# A miniprotein binder for glutaredoxin

The target is glutaredoxin: MIREDLRGLKPLMAEPLSVVMWTAPGCAHCRRTESMLARHEVPVSTQPLDDDILEFADSMGFREAPVVLGVRPDGTSTWWAGLDFGKIAEFVGLARKAADHV

The starting design is an 83-residue minibinder: GPRRINIKIPELDENGNVRFRRVDFRGDEEEIREAAREAIRRSREVLREGRLSEEQREEVEAQIELLEEYLRNGQFYYELLAQ

Folding the sequences together gives this model.
Amino acid sequence: MIREDLRGLKPLMAEPLSVVMWTAPGCAHCRRTESMLARHEVPVSTQPLDDDILEFADSMGFREAPVVLGVRPDGTSTWWAGLDFGKIAEFVGLARKAADHV
Amino acid sequence: GPRRINIKIPELDENGNVRFRRVDFRGDEEEIREAAREAIRRSREVLREGRLSEEQREEVEAQIELLEEYLRNGQFYYELLAQ
Repeated sequence: MIREDLRGLKPLMAEPLSVVMWTAPGCAHCRRTESMLARHEVPVSTQPLDDDILEFADSMGFREAPVVLGVRPDGTSTWWAGLDFGKIAEFVGLARKAADHV
Repeated sequence: GPRRINIKIPELDENGNVRFRRVDFRGDEEEIREAAREAIRRSREVLREGRLSEEQREEVEAQIELLEEYLRNGQFYYELLAQ
């Protein structure tokens, strides 16, 4: 039970929609991405790009900031880089559905 | 330098069903803004004429809002405490 709960927590946990952004100094696209997510009530946290994320980004072919991880309510995730209106819109839409209570 | 944005472009087939194409636009700021305007125009057409699921409709509407905010950029602030 406990081990299974830890490995399969998706059905038993609150399914938080979340976004993690790795940012570079002076990054206009990072500011826009963060602002758009925050204004539309998508939970977002930011931290500076580090060597581990830069190595990952290189392996994925990402060539610009921000590098972003989005985690959906069903536990699946997606990665993107740069200013991506489609990805931001997806998560704004998901946040709106999660807030469909009165 | 050149700027780059990604937009998810909705398109209608002959039966009114929506398909999405992810497009990477590169260019100067005016070229990028023109791409945003075109994406909004096409998205509004799709909302009027297309058959979209609830999830697809919400996503398309959200992207329109985000692109409009981008086009107005700078002085538009949304009060977080009011939400």

The site on the target includes one helical stretch carrying R32, M36, R39 and H40, another running from F85 to K97, and the loop residues E64, L83 and D84. The binder meets it with two strands and the side of helix 2. All structures and binding outcomes here come from computer prediction, not from measurement. Each design is compared with the working design, the best one up to that point.

## The ends of helix 2

The first mutation is E55I. Near the start of the binder's helix 2, E55 lies against target K97 and forms a salt bridge with it. The E55I variant is predicted to be a far weaker binder than the starting design. It has no reliable placement on the target, so its contacts are unknown. Isoleucine cannot pair with the lysine's charge, which may explain the loss.

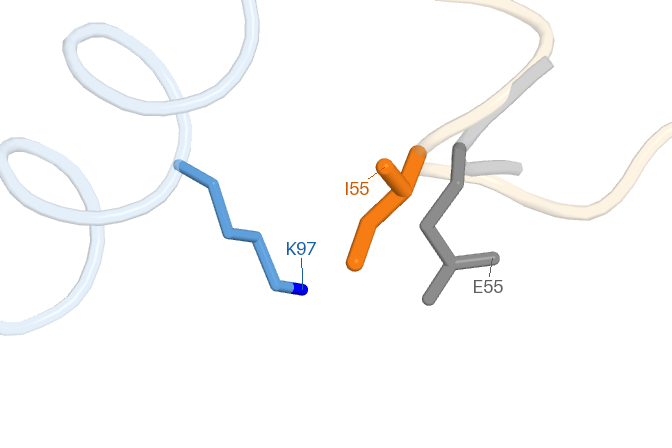
E55I near target K97, with the old side chain in gray, the new one in orange and target residues in blue. Only one of the repeated predictions is pictured each time, with dashes for its possible hydrogen bonds; only those that persist from model to model count as bonds in the text.

E55Q alters the same partner of K97, keeping its shape but removing its charge. This mutation is expected to weaken binding greatly, and the complex again cannot be modelled with confidence. Since a polar and a nonpolar replacement both fare badly, the negative charge appears to matter at this stage. E55 stays.

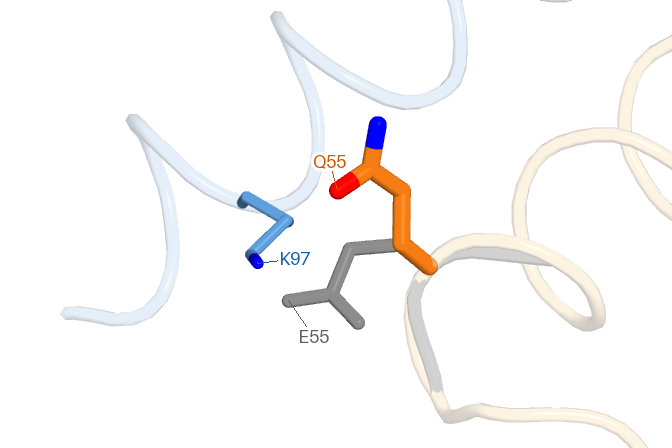
E55Q overlaid on the working design's pose, beside target K97.

At the far end of the helix, Y78F removes the hydroxyl from a tyrosine that only grazes target R39. After Y78F, the binder is predicted to hold the target far more loosely than the working design does. No dependable binding geometry emerges, and so faint a contact does not explain so large an effect. The tyrosine is retained.

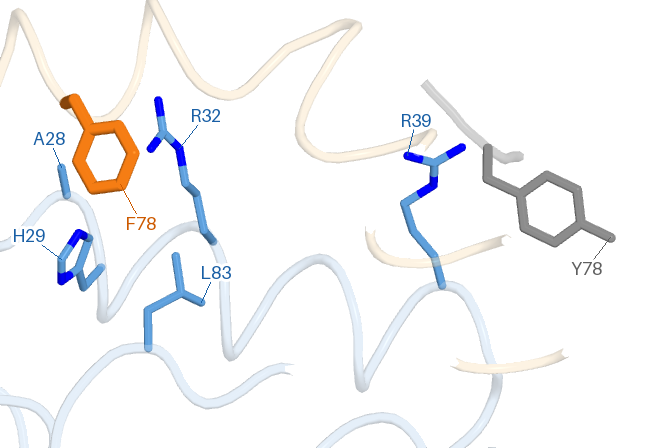
Y78F overlaid on the working design's pose, with target A28, H29, R32, R39 and L83.

## The central face of helix 2

Y70E replaces a binder ring that rests on target R32 and F85. I'd call Y70E a loser for predicted binding, and it is dropped. The glutamate forms a salt bridge with R32 and still touches F85, while binder K8 gains a bridge to target E90. However, binder I5 and N6 lose their contacts with target L83, including backbone hydrogen bonding, and binder Q63 leaves F85. The new ion pairs apparently do not repay the loss of the ring and the packing nearby.

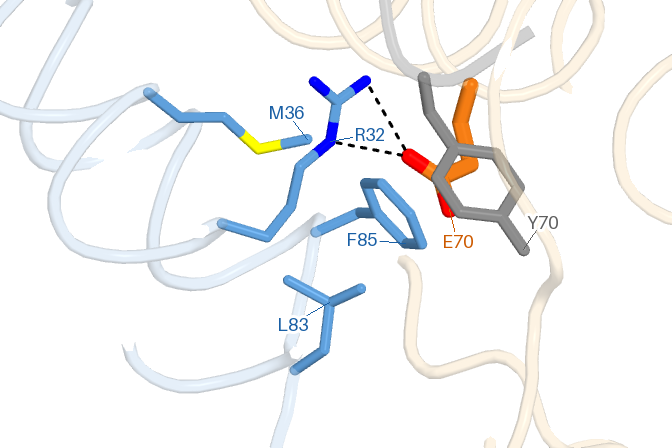
Y70E among target R32, M36, L83 and F85.

A62M lengthens a small binder side chain that sits against target A89 and V92. For predicted binding, A62M is detrimental. Methionine keeps both contacts and reaches target R96, but binder E59 and Q63 come away from A89. The extra bulk probably props the helices apart, so the working design keeps its alanine.

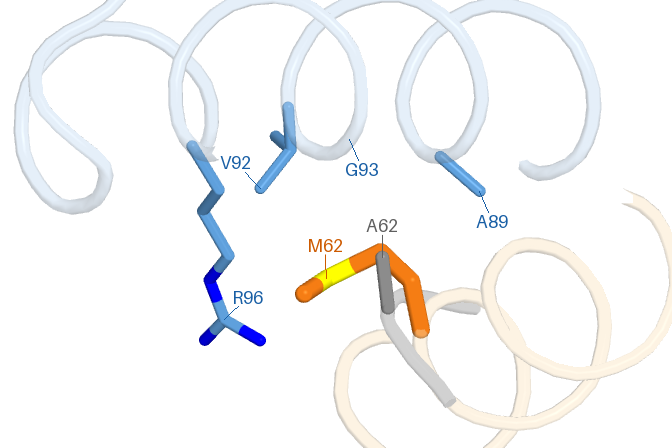
A62M facing target A89, V92, G93 and R96.

The next design is E59D/L66M. Binder E59 touches target A89 and E90, and binder L66 nestles among target M36, F85, I88 and A89. The binder bearing both mutations is predicted to engage the target far less tightly than the working design, and its position is uncertain. Trading a branched leucine for a flexible methionine could spoil the hydrophobic fit, but the shortened acid could equally be responsible. Neither is kept.

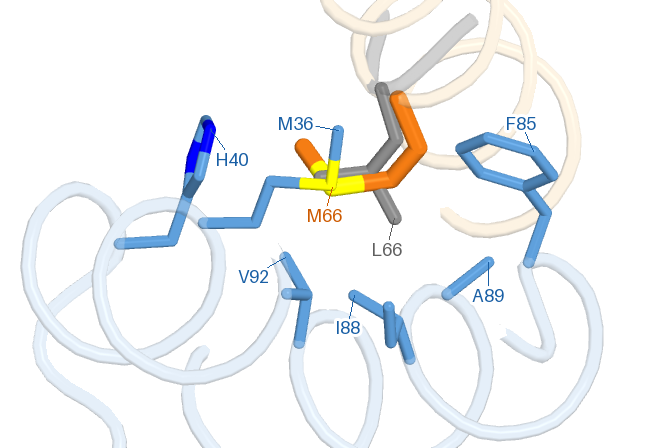
L66M with target M36, H40, F85, I88, A89 and V92.

## The strand pairing and the helix flanks

N6T falls in the binder's strand 1, where N6 makes backbone hydrogen bonds to target L83 and F85 and lies against D84. The N6T variant is predicted to be a stronger binder and becomes the working design. Threonine makes the same contacts, and binder E55 stops packing against target K97, so the contacts do not account for the gain. Threonine's β-branched side chain favors an extended backbone, which may steady the strand for pairing.

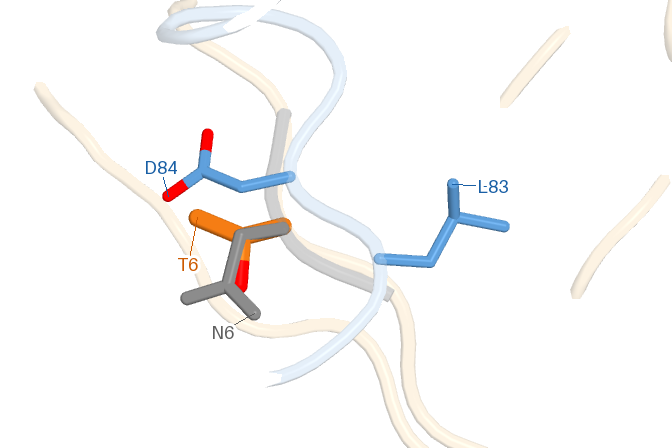
N6T beside target L83 and D84.

L66R/E69D changes both the binder leucine in the target's hydrophobic patch and a glutamate that forms a salt bridge with target R39. The pair is expected to weaken binding severely and is discarded. The model finds no trustworthy arrangement for the complex. Arginine would bring a charge into nonpolar surroundings, and aspartate might fall short of R39, but the two effects cannot be separated.

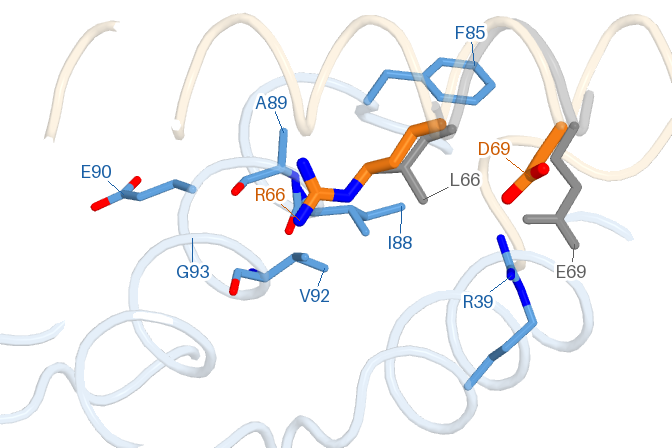
L66R/E69D overlaid on the working design's pose, with target R39, F85, I88, A89, E90, V92 and G93.

E58D shortens a binder side chain that merely brushes target G93. After E58D, the binder's predicted hold is much looser than the working design's, with no convincing docked structure. The contacts offer no explanation. Aspartate is less suited to helices than glutamate, so the cause may lie within the binder. E58 remains.

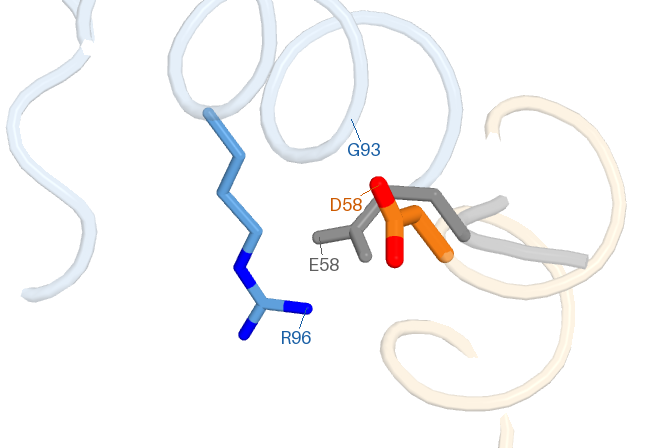
E58D near target G93 and R96.

Y70F removes the hydroxyl from the binder ring lying on target R32 and F85. I'd call Y70F a winner for predicted binding, and it is carried forward. Phenylalanine keeps both contacts, although a backbone hydrogen bond between binder N73 and R32 disappears. A wholly nonpolar ring may suit the surface around F85 somewhat better, but no new contact confirms this.

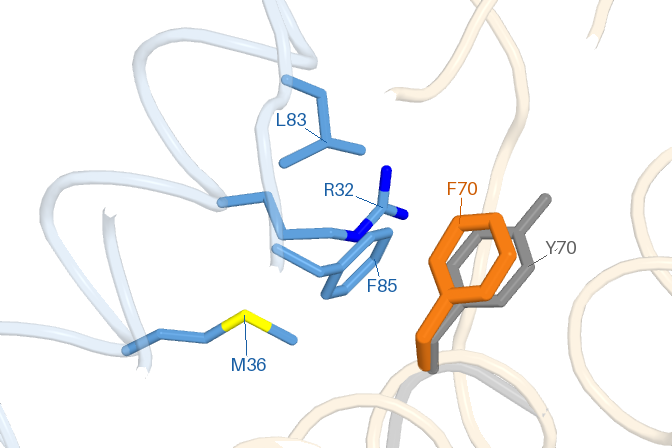
Y70F among target R32, M36, L83 and F85.

E65R reverses the charge of a binder residue that forms a salt bridge with target R96. For predicted binding, the mutation is strongly detrimental, and the variant cannot be placed on the target with any assurance. Arginine would face another arginine, probably turning attraction into repulsion. The glutamate is kept.

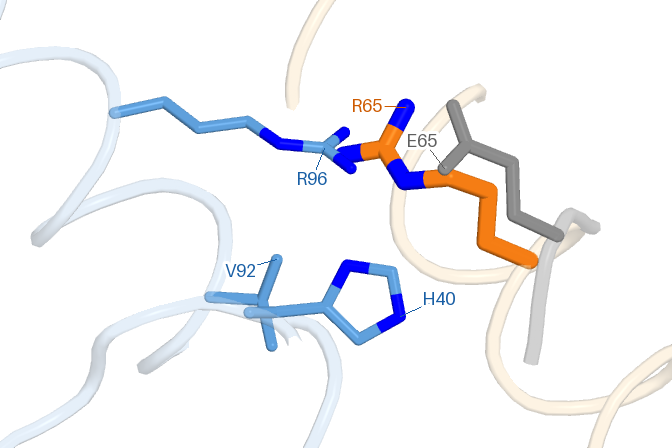
E65R overlaid on the working design's pose, with target H40, V92 and R96.

## The rim from target R31 to H40

K8D/L67M/N73M alters three binder positions. K8 skims target G86, L67 rests on F85, and N73 makes only glancing contact with R32. The binder bearing these mutations is predicted to engage the target more tightly, and it becomes the working design. D8 settles on G86, M67 stays on F85, and M73 lies across R32 and M36. Binder E29 also gains a salt bridge to R32 and binder E65 packs on target H40, while binder E59 withdraws from A89 and E90. Wider nonpolar coverage by M73 is a plausible benefit, though no single mutation can be credited.

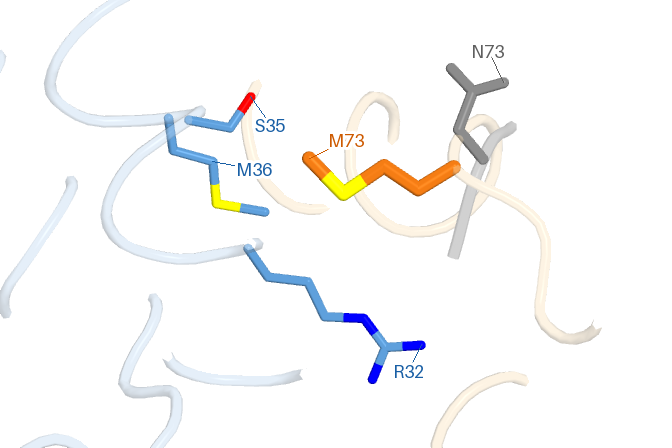
N73M with target R32, S35 and M36.

E65A trims the binder glutamate that now touches target H40 as well as pairing with R96. The E65A variant is predicted to be a far weaker binder than the working design and is set aside. Alanine makes no lasting contact, and binder E69 loses its packing against H40 too. Because removing the charge is costly, as reversing it is, the bridge to R96 probably contributes in its own right.

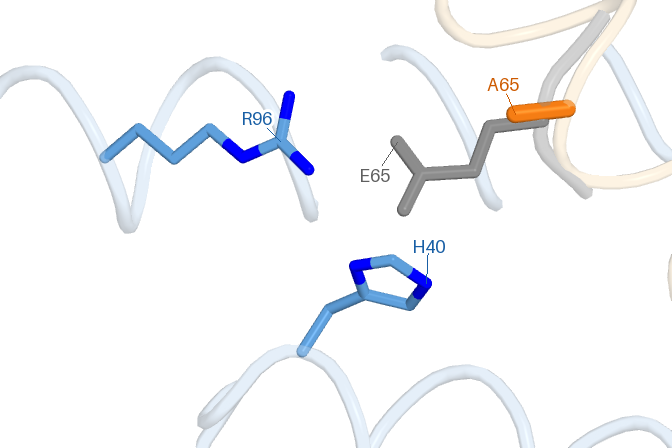
E65A near target H40 and R96.

In I32L/Y77E, binder I32 of helix 1 starts out just within reach of target H29, and binder Y77 has no consistent partner on the target. The pair is expected to improve binding, and both mutations are adopted. L32 remains marginal, whereas E77 forms a salt bridge with target R31 and binder L66 shows renewed packing on F85. An acid suits this arginine-rich rim, although the leucine may also contribute.

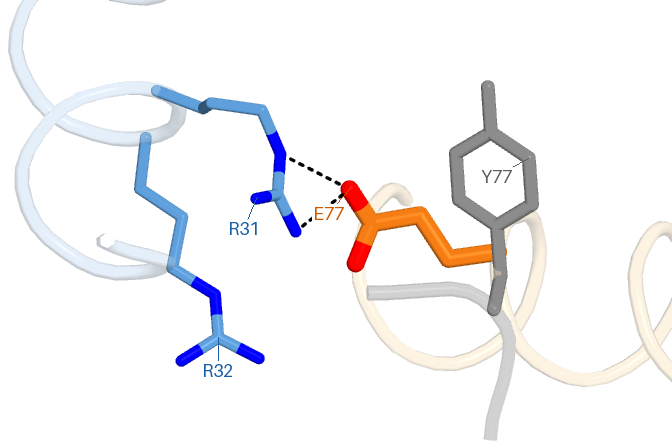
Y77E near target R31 and R32.

## The surface around target F85 and G86

Q63Y replaces a binder glutamine that lies on target F85 and hydrogen-bonds to the backbone of G86. After Q63Y, the binder is predicted to hold on far more loosely than the working design does, so Q63 stays. Tyrosine still touches F85, but the hydrogen bond is gone. Binder I7 gains contact with F85 and binder F70 with M36, while binder L66 loses both and E65 stops packing on H40. The ring probably removes a polar anchor and crowds the central leucine out of place.

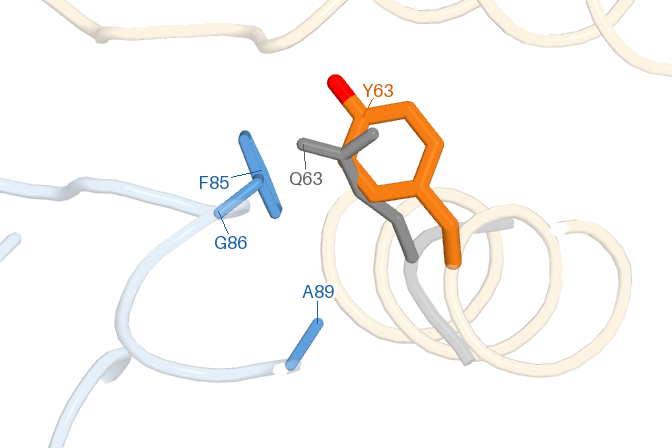
Q63Y with target F85, G86 and A89.

R3Q/F70Y changes binder R3, which is in faint contact with target H29, and restores the hydroxyl to binder F70, now against target R32, L83 and F85. I'd call the pair neutral for predicted binding, and the working design is unchanged. Q3 grazes H29 and R32, and Y70 keeps the ring's contacts. Either the hydroxyl matters little in this setting or R3Q offsets its cost, so the earlier preference for phenylalanine should not be taken as absolute.

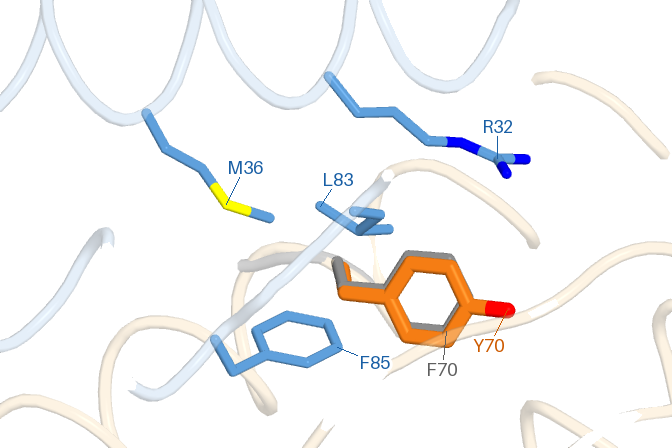
F70Y among target R32, M36, L83 and F85.

F70W enlarges the same binder ring on target R32, L83 and F85. For predicted binding, F70W is detrimental, and it is not retained. Tryptophan adds contact with target M36, but binder L66 loses F85, binder E29 loses its bridge to R32, and binder R4 loses a backbone hydrogen bond with target H29. The site seems sized for a single ring, with a larger one displacing its neighbors.

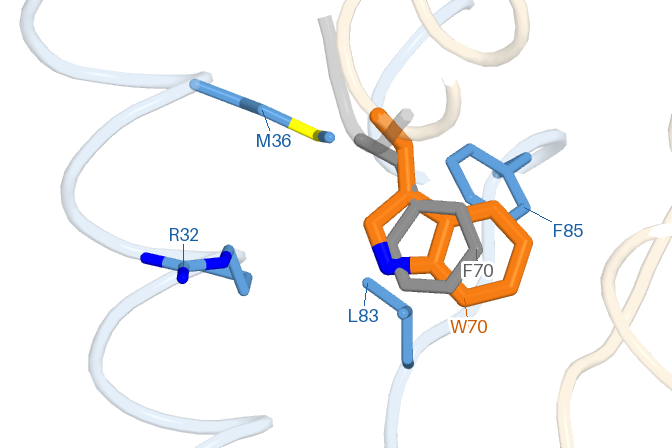
F70W among target R32, M36, L83 and F85.

E59F replaces a binder glutamate that no longer keeps any steady contact with the target. The binder bearing E59F is predicted to engage the target more tightly than the working design, and the mutation is kept. Phenylalanine spreads over target G86, A89 and E90. The small glycine and alanine probably leave a shallow surface for the ring to cover, and the change also removes a negative charge near E90.

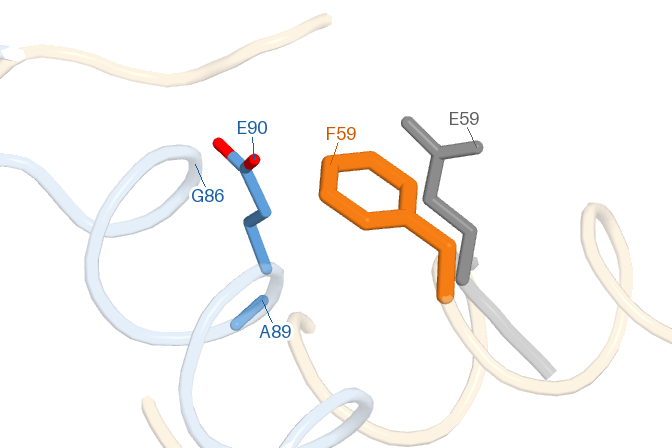
E59F with target G86, A89 and E90.

## The interface as a whole

The best design carries N6T/K8D/I32L/E59F/L67M/Y70F/N73M/Y77E. It is predicted to bind far more strongly than the starting design, and its interface is modelled with confidence.

Its sequence is: GPRRITIDIPELDENGNVRFRRVDFRGDEEELREAAREAIRRSREVLREGRLSEEQREFVEAQIELMEEFLRMGQFEYELLAQ

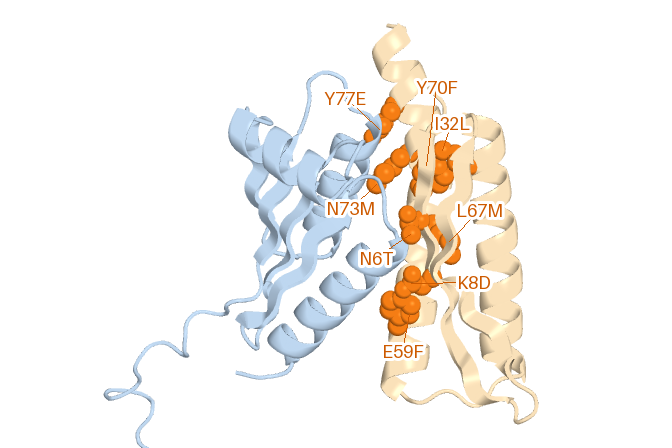
The final complex, with the target in pale blue, the binder in pale orange and side chains that differ from the start as orange spheres.

The predictions favor a binder that pairs a strand with the backbone of target L83 and F85 and covers the adjoining hydrophobic patch with a helix. On the strand, threonine is preferred to asparagine at binder position 6. Binder I5, L66, M67 and F70 gather around target F85, with a single aromatic ring best at position 70. Position 62 does better small, position 63 suits a glutamine that reaches the backbone of target G86, and position 59 rewards a ring over G86 and A89. Binder M73 extends the cover to target R32 and M36, though it is tested only alongside other mutations.

Around this center, the predictions favor complementary charges. Binder E65 pairs with target R96, E69 with R39, and E29 with R32, while binder R4 and R26 meet target E64 and binder R22 meets D84. The bridge from binder E77 to target R31 does not persist in the final model and is less certain. Binder E55, E58 and Y78 are also outside the final contacts, yet every replacement tried for them carries a large predicted cost. The changes to avoid are removing or reversing the charge at binder position 65, replacing the ring at 70 with an acid, and adding bulk at 62, 63 or 70, where new contacts come at the expense of neighboring ones.